Side-chain swaps in a minibinder against an archease-like protein

The target is the archease-like protein from Parabasalia.

Target sequence: MYTEAKWEFIDHPADIQLHAWGPQPDVTLEQLGKAFFEVMFETDNFKEETTHSISVKGKDAQNLLYNFLDEWLYVFDAEDFVATRIKVTKCDFVNLEIEATGYGELFDMKKHADFRRTEVKAITYASMKVDTTPGASEFYVILDL

Starting binder sequence: QPPKTPEQRALDAEREALLVRLLAIKQKLADNTISDEARLDYEIEAREVEKGLGRNAREAAQQ

Folding the sequences together gives this model.
């Protein structure tokens, strides 16, 4: 039984912004995908025991980048796959297609519970930047936590 | 907005059931008197429910 009325703020992280850059879009996507999984897990404690490949298309460059990360989110959300390394095998910002293979393992509560970091609710378009300039590729993405 | 199809209503009902189950598991996990073994079992069960929610969300988006 409550004897008086009270209130409190409960601390809740809302967002994180990923920033990846590199000499070409494909290696920059690899870094962005690595950053994405590092939000959720201490990936140094995961092994490269299996692989998972994704194929995404988009209706413009921002939608393509969104779909790239959203597919990795889905692969974890539905199948427990956690990538420690990503290789982009097709990177086409003209025809708006990306293919990539992740190397990692399935999340296992008995093995990996202590290596969890932050849950990701969604990819967002907020402040998204997609720069595929040759020699100076750069992506910014805000994740909703 | 057009009315939902039977398939969409079924997906909504499944999602609601999974969310209720997940909430119940989270309430069990908030109890600091359960054993470590029970806690692990609840966390495993919660993860299976969360995966069901992930598959449900993808299927709903395809409707």
């Amino acid at each position: 039984m409550y004897t008086e009325a009270k209130w409190e703020f409960i601390d809740h992280p809302a967002d994180i912004q990923l920033h990846a850059w590199g000499p070409q879009p494909d290696v920059t996507l690899e870094q962005l995908g690595k950053a994405f999984f590092e939000v959720m897990f201490e990936t140094d404690n995961f092994k490269e025991e299996t692989t998972h490949s994704i194929s995404v298309k988009g209706k413009d460059a921002q939608n393509l980048l969104y779909n790239f990360l959203d597919e990795w989110l889905y692969v974890f959300d539905a199948e427990d796959f956690v990538a420690t390394r990503i290789k982009v095998t097709k990177c086409d910002f003209v025809n708006l297609e990306i293919e990539a293979t992740g190397y990692g393992e399935l999340f296992d509560m008995k093995k990996h519970a202590d290596f969890r970091r932050t849950e990701v609710k969604a990819i967002t378009y907020a402040s998204m930047k997609v720069d595929t300039t040759p020699g100076a590729s750069e992506f910014y993405v805000i994740l909703d936590l | 907005q057009p009315p939902k199809t039977p398939e969409q209503r079924a997906l909504d009902a499944e999602r609601e059931a999974l969310l209720v189950r997940l909430l119940a598991i989270k309430q069990k996990l908030a109890d600091n008197t359960i054993s470590d073994e029970a806690r692990l079992d609840y966390e495993i069960e919660a993860r299976e429910v969360e995966k069901g929610l992930g598959r449900n969300a993808r299927e709903a988006a395809q409707q």

None of these binders has been made or tested, so every structure and outcome here is a computed prediction.

We begin with two swaps in the binder, Gln1 to Val and Glu43 to Leu. Gln1 has no steady partner, while Glu43, on the second helix, rests against target Met109 and forms a salt bridge with target Arg116. The pair is expected to hurt badly. No reliable binding arrangement emerges, perhaps because leucine cannot pair with a charge, and the starting design remains our template.

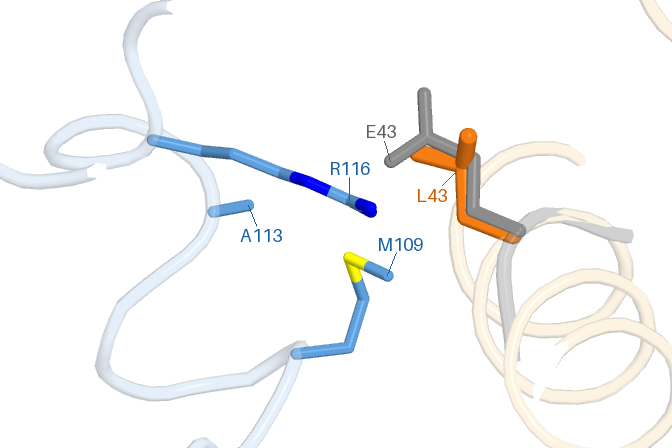
Glu43 to Leu near target Met109 and Arg116, with the old side chain gray, the new one orange and target residues blue. Here and below, any dashes link polar atoms that lie close in one sampled model; some don't hold up in repeat predictions, and the text doesn't count them.

The next candidate changes Ile34 to Ser and Gly54 to Arg. Ile34 sits in a loop without lasting target contact, and Gly54, on the second helix, only grazes target Tyr74 and Asp77. This one is predicted to bind better and becomes the template. Arg54 lies against target Asp77 and Ala78 and forms a salt bridge with the aspartate, though binder Glu43 loses its bridge. Ser34 gains no partner, so filling the space beside Asp77 is the likelier explanation, but the swaps are not tried separately.

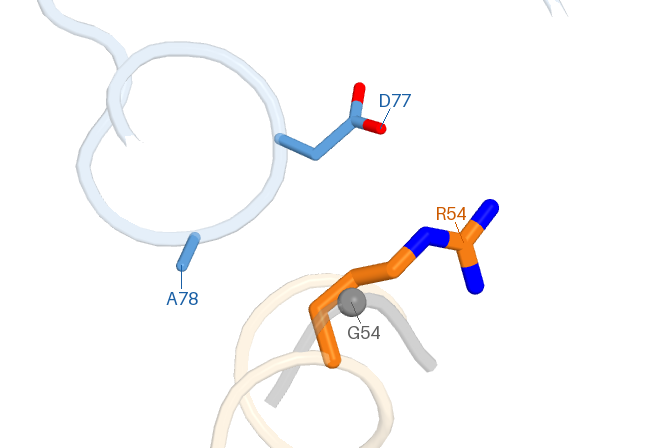
Gly54 to Arg, beside target Asp77 and Ala78.

Now take Lys51 to Phe and Arg58 to Val, both on the second helix. Lys51 touches target Ala78 and pairs with target Asp80, while Arg58 pairs with target Glu71 and leans on target Tyr74. Predicted binding is far worse, and the binder cannot be placed with confidence. Removing two positive charges that face acidic partners is a plausible cause.

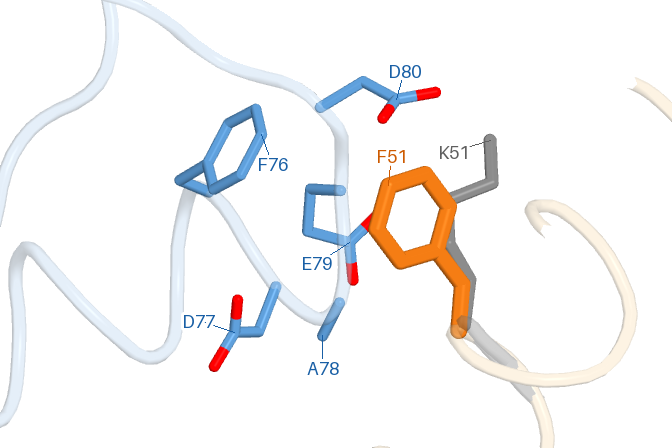
Lys51 to Phe, overlaid on the template's pose near target Ala78 and Asp80.

Suppose we change Leu40 to Gln and Arg58 to Asp. Leu40, earlier on that helix, contacts target Met109 and Lys110, and Arg58 holds target Glu71 and Tyr74. These swaps are expected to hurt a great deal. The binder adopts a different pose, where Gln40 has no steady partner and Asp58 sits near the like charge of target Glu49. Both ends of the original interface seem to have lost their grip.

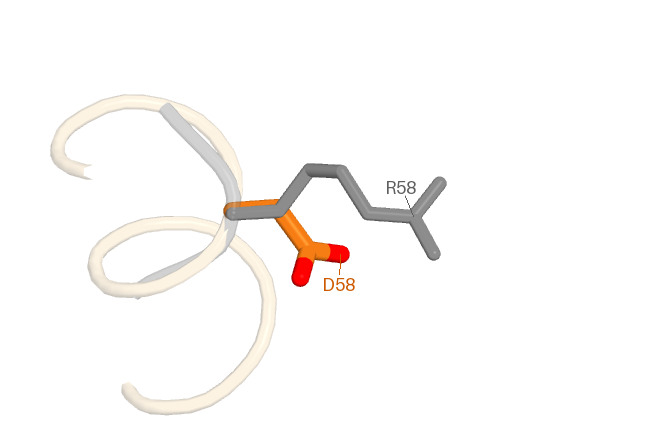
Arg58 to Asp, with the old binder overlaid on the new pose and no target residue close enough to draw.

Leu40 to Gln appears again, this time with Arg54 to Glu. The leucine lies on target Met109 and Lys110, and the arginine pairs with target Asp77. The candidate is predicted to bind much worse, with no convincing docked position. Glutamate would probably repel Asp77, while glutamine offers Met109 a less oily surface.

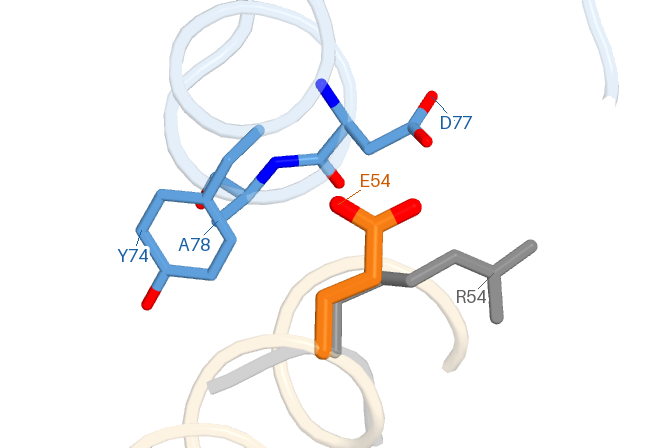
Arg54 to Glu, overlaid on the template's pose near target Tyr74, Asp77 and Ala78.

Next come Ala10 to Gly and Arg58 to His. Ala10, on the first helix, has no regular target contact, whereas Arg58 meets target Glu71 and Tyr74. Here the expected harm is large. His58 still touches Tyr74, and binder Arg55 gains packing against target Ala78, but the bridge to Glu71 is gone. That loss may be responsible, although glycine could also loosen the first helix.

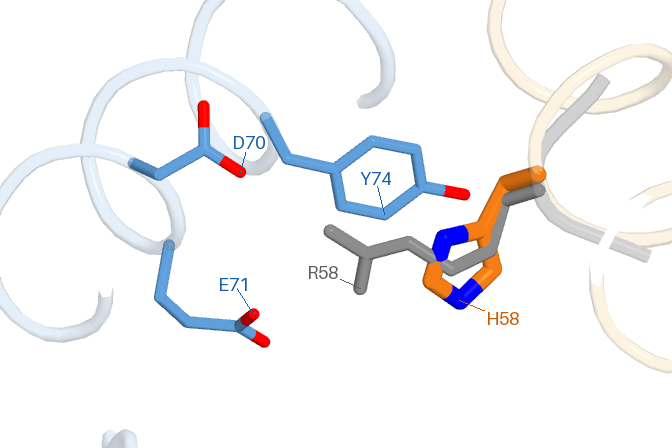
Arg58 to His, beside target Asp70, Glu71 and Tyr74.

In the middle of the second helix, we try Arg47 to Ile and Glu48 to Lys. Arg47 hydrogen-bonds to the backbone of target Phe76, rests on that residue and target Met109, and pairs with target Asp80, though it lies near positive target Arg116. Glu48 sits close to the like charge of Asp80. The combination is predicted to bind far worse and finds no dependable pose. Any relief of repulsion at position 48 apparently cannot make up for losing the arginine's network.

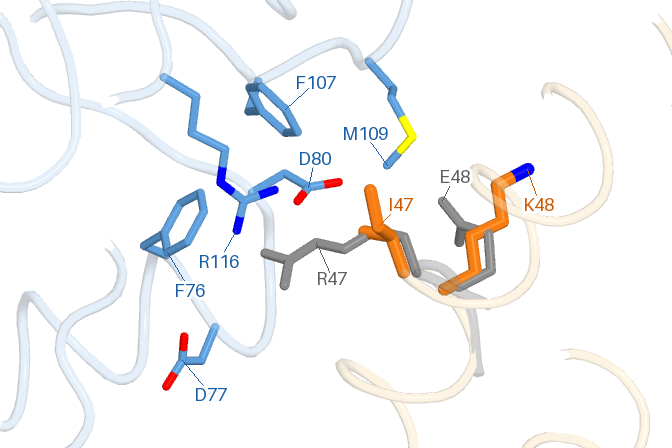
Arg47 to Ile and Glu48 to Lys, overlaid on the template's pose near target Phe76, Asp80 and Met109.

What about Leu40 to Tyr with Glu43 to Tyr? Leu40 contacts target Met109 and Lys110, and in this template Glu43 merely brushes Met109. The swaps are expected to hurt. Both tyrosines reach Met109, and Tyr40 also keeps Lys110, but binder Ile44 loses both of those partners and binder Arg47 loses Met109. The bulky rings seem to gain their contacts by displacing their neighbors.

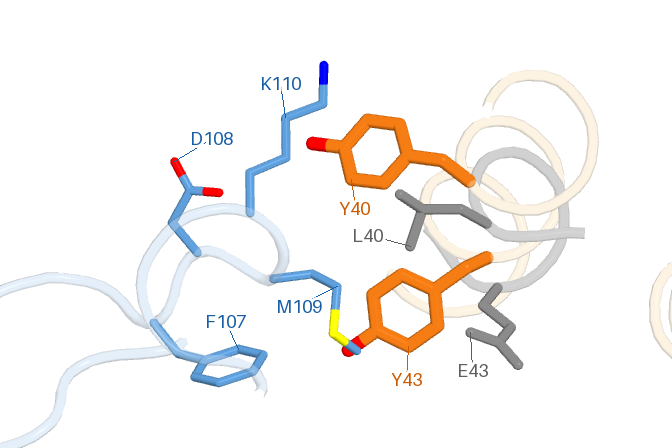
Leu40 to Tyr and Glu43 to Tyr, beside target Met109 and Lys110.

Another candidate combines Glu43 to Arg with Arg55 to Gln. Glu43 has only that glancing contact with target Met109, while Arg55 hydrogen-bonds to the backbone of target Ala78. Predicted binding is much worse, and no clear complex forms. Arginine at 43 might be repelled by target Arg116, and the shorter glutamine might miss the backbone.

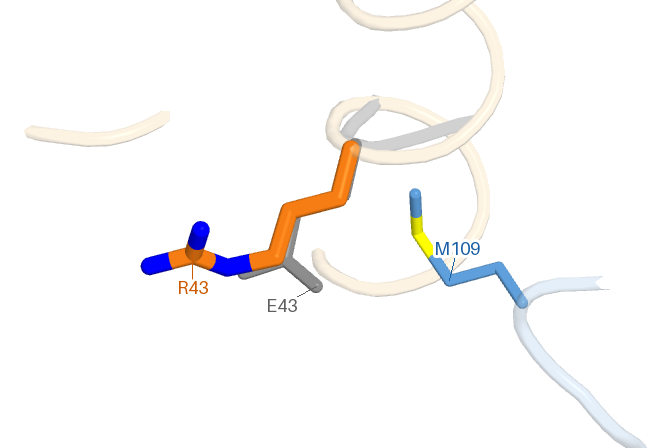
Glu43 to Arg, overlaid on the template's pose near target Met109.

Now consider Leu40 to His and Arg55 to Asn. These replace the side chain resting on target Met109 and Lys110 and the one reaching the backbone of target Ala78. Together they are expected to hurt severely. The binder's placement becomes uncertain, so we can only infer that histidine is too polar, asparagine too short, or both.

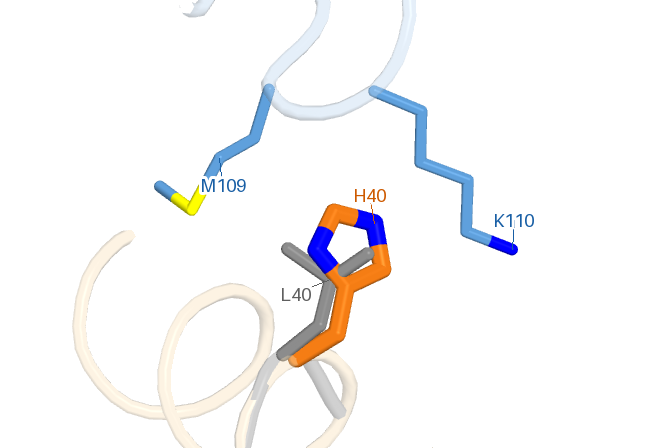
Leu40 to His, overlaid on the template's pose near target Met109 and Lys110.

We turn to Ile44 to Asp and Arg47 to Lys. Ile44 nestles against target Met109 and Lys110, and Arg47 engages target Phe76, Asp80 and Met109. This candidate is predicted to bind far worse, without a trustworthy pose. Aspartate would put a charge into a hydrophobic contact, and lysine, though still positive, may not reproduce the hydrogen bonding of arginine's broad, flat tip.

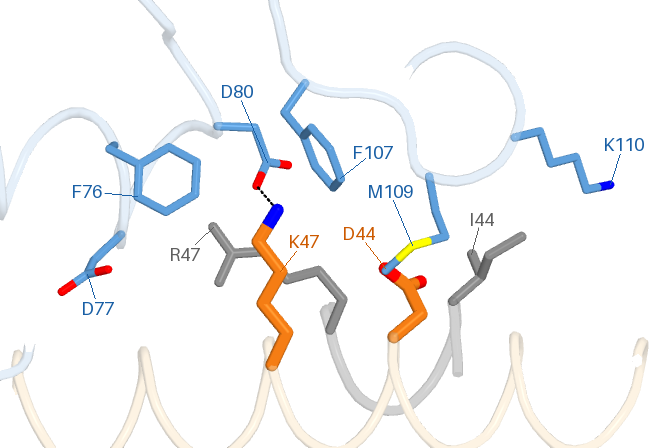
Arg47 to Lys and Ile44 to Asp, with target Phe76, Asp80, Met109 and Lys110.

Then we have Lys51 to Gln and Arg54 to Gln. The old residues form salt bridges with target Asp80 and Asp77, respectively, and both touch target Ala78. The swaps are expected to hurt substantially. Much of the packing survives, and Gln51 hydrogen-bonds to Asp80, but both salt bridges disappear. This acidic patch probably needs at least one of those positive charges.

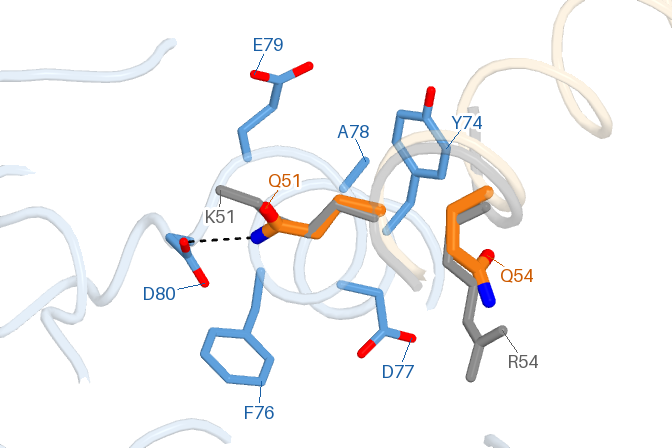
Lys51 to Gln and Arg54 to Gln, beside target Asp77, Ala78 and Asp80.

The next pair is Glu43 to Asp and Arg58 to Gln. Glu43 skims target Met109, while Arg58 pairs with target Glu71 and lies on target Tyr74. The prediction is for much worse binding, with no settled position on the target. Neutral glutamine cannot keep the salt bridge, which fits the other replacements of Arg58, although the shorter acid at 43 may contribute.

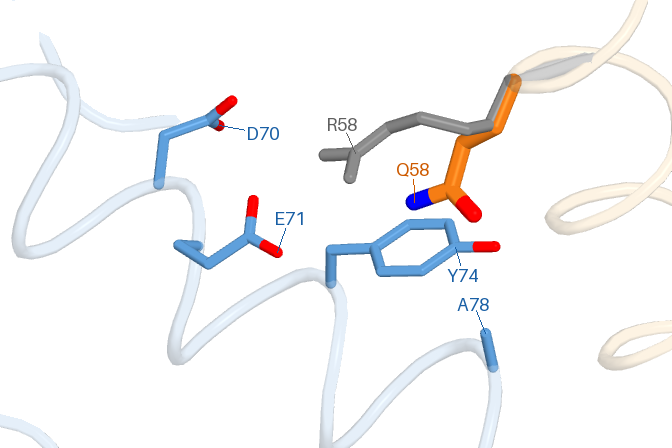
Arg58 to Gln, overlaid on the template's pose near target Glu71 and Tyr74.

Now we change Glu50 to Phe and Arg54 to Ser. Glu50, on the second helix, has no steady partner in the template, and Arg54 touches target Ala78 and bridges to target Asp77. The candidate is predicted to bind better, and both swaps enter the template. Phe50 rests against Asp77, while Ser54 keeps contact with Asp77 and Ala78 and hydrogen-bonds to the Asp77 backbone. Binder Glu43 regains target Met109 and Arg116, as binder Arg47 leaves Met109. A close fit around Asp77 can apparently stand in for a salt bridge, though neither swap can be credited alone.

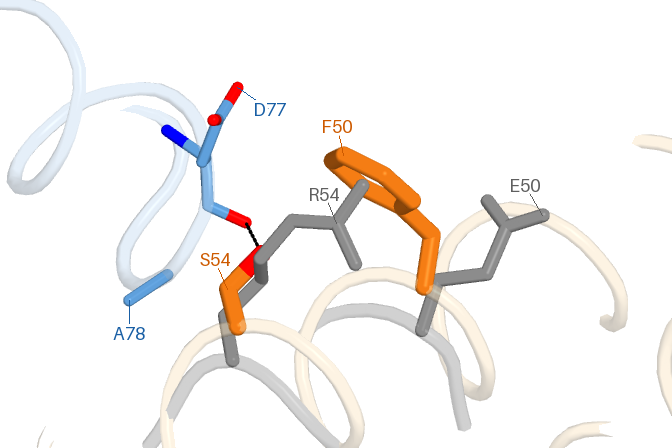
Arg54 to Ser and Glu50 to Phe, beside target Asp77 and Ala78.

From this template we try Arg47 to Tyr and Phe50 to Met. Arg47 holds target Phe76 and Asp80, and Phe50 covers target Asp77. These swaps are expected to hurt greatly, and no credible pose results. Tyrosine lacks the charge to pair with Asp80, and flexible methionine may fit less well than the ring it replaces.

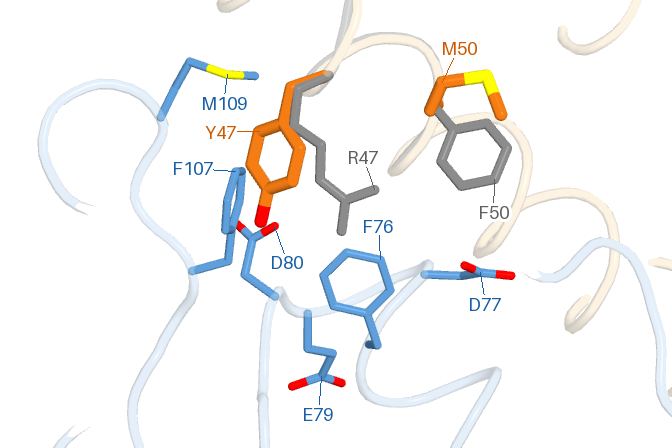
Arg47 to Tyr and Phe50 to Met, overlaid on the template's pose near target Phe76, Asp77 and Asp80.

Consider also Lys51 to Arg with Ser54 to Tyr. Lys51 contacts target Ala78 and pairs with target Asp80, while Ser54 bonds to the backbone of target Asp77. Predicted binding is far worse, and the binder's position is unresolved. Charge is preserved, so shape may be the trouble. Position 54 accepts a flexible arginine in the earlier template but may not suit a rigid ring, and arginine at 51 could also disturb the fit.

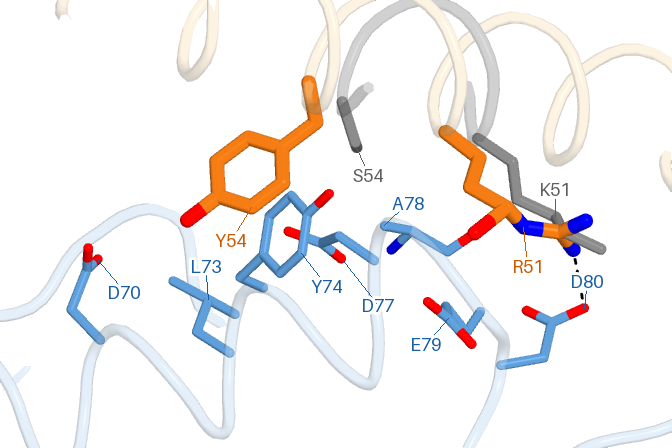
Lys51 to Arg and Ser54 to Tyr, overlaid on the template's pose near target Tyr74, Asp77, Ala78 and Asp80.

The best design therefore carries Ile34 to Ser, Glu50 to Phe and Gly54 to Ser, the last by way of arginine. It is predicted to bind far better than the starting design, with moderate confidence in the modelled interface.

Final binder sequence: QPPKTPEQRALDAEREALLVRLLAIKQKLADNTSSDEARLDYEIEAREVFKGLSRNAREAAQQ

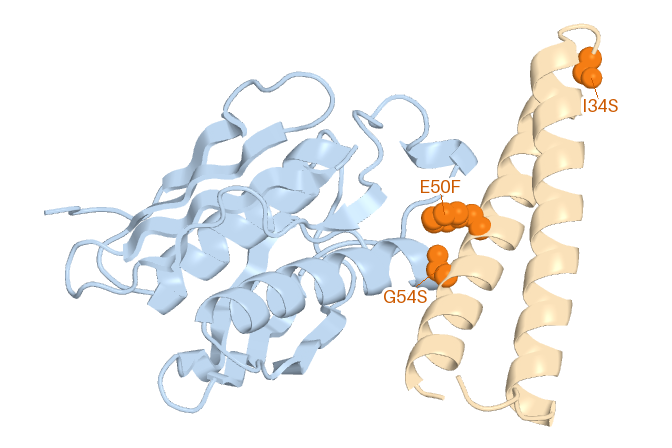
The whole final complex, with the target pale blue, the binder pale orange and side chains that differ from the start as orange spheres.

So what does this target want? The predictions favor a helix that presents positive side chains to its acidic surface: binder Arg47 and Lys51 toward target Asp80, and binder Arg58 toward target Glu71 and Tyr74. They also favor hydrogen bonds from binder Arg47, Ser54 and Arg55 to the target backbone at Phe76, Asp77 and Ala78. Around target Asp77, the preferred combination is an aromatic ring at binder position 50 with a small polar residue at 54. Near target Met109 and Lys110, it is the medium-sized hydrophobic binder residues Leu40 and Ile44, with binder Glu43 reaching target Arg116.

Because the swaps come in pairs, the warnings about single positions remain inferences. In the binder, the predictions argue against removing the positive charges at 47, 51 and 58, shortening Arg55, making 40 or 44 polar, crowding 40 and 43 with rings, or placing an acid or a bulky ring at 54. Even exchanging lysine and arginine should not be assumed harmless.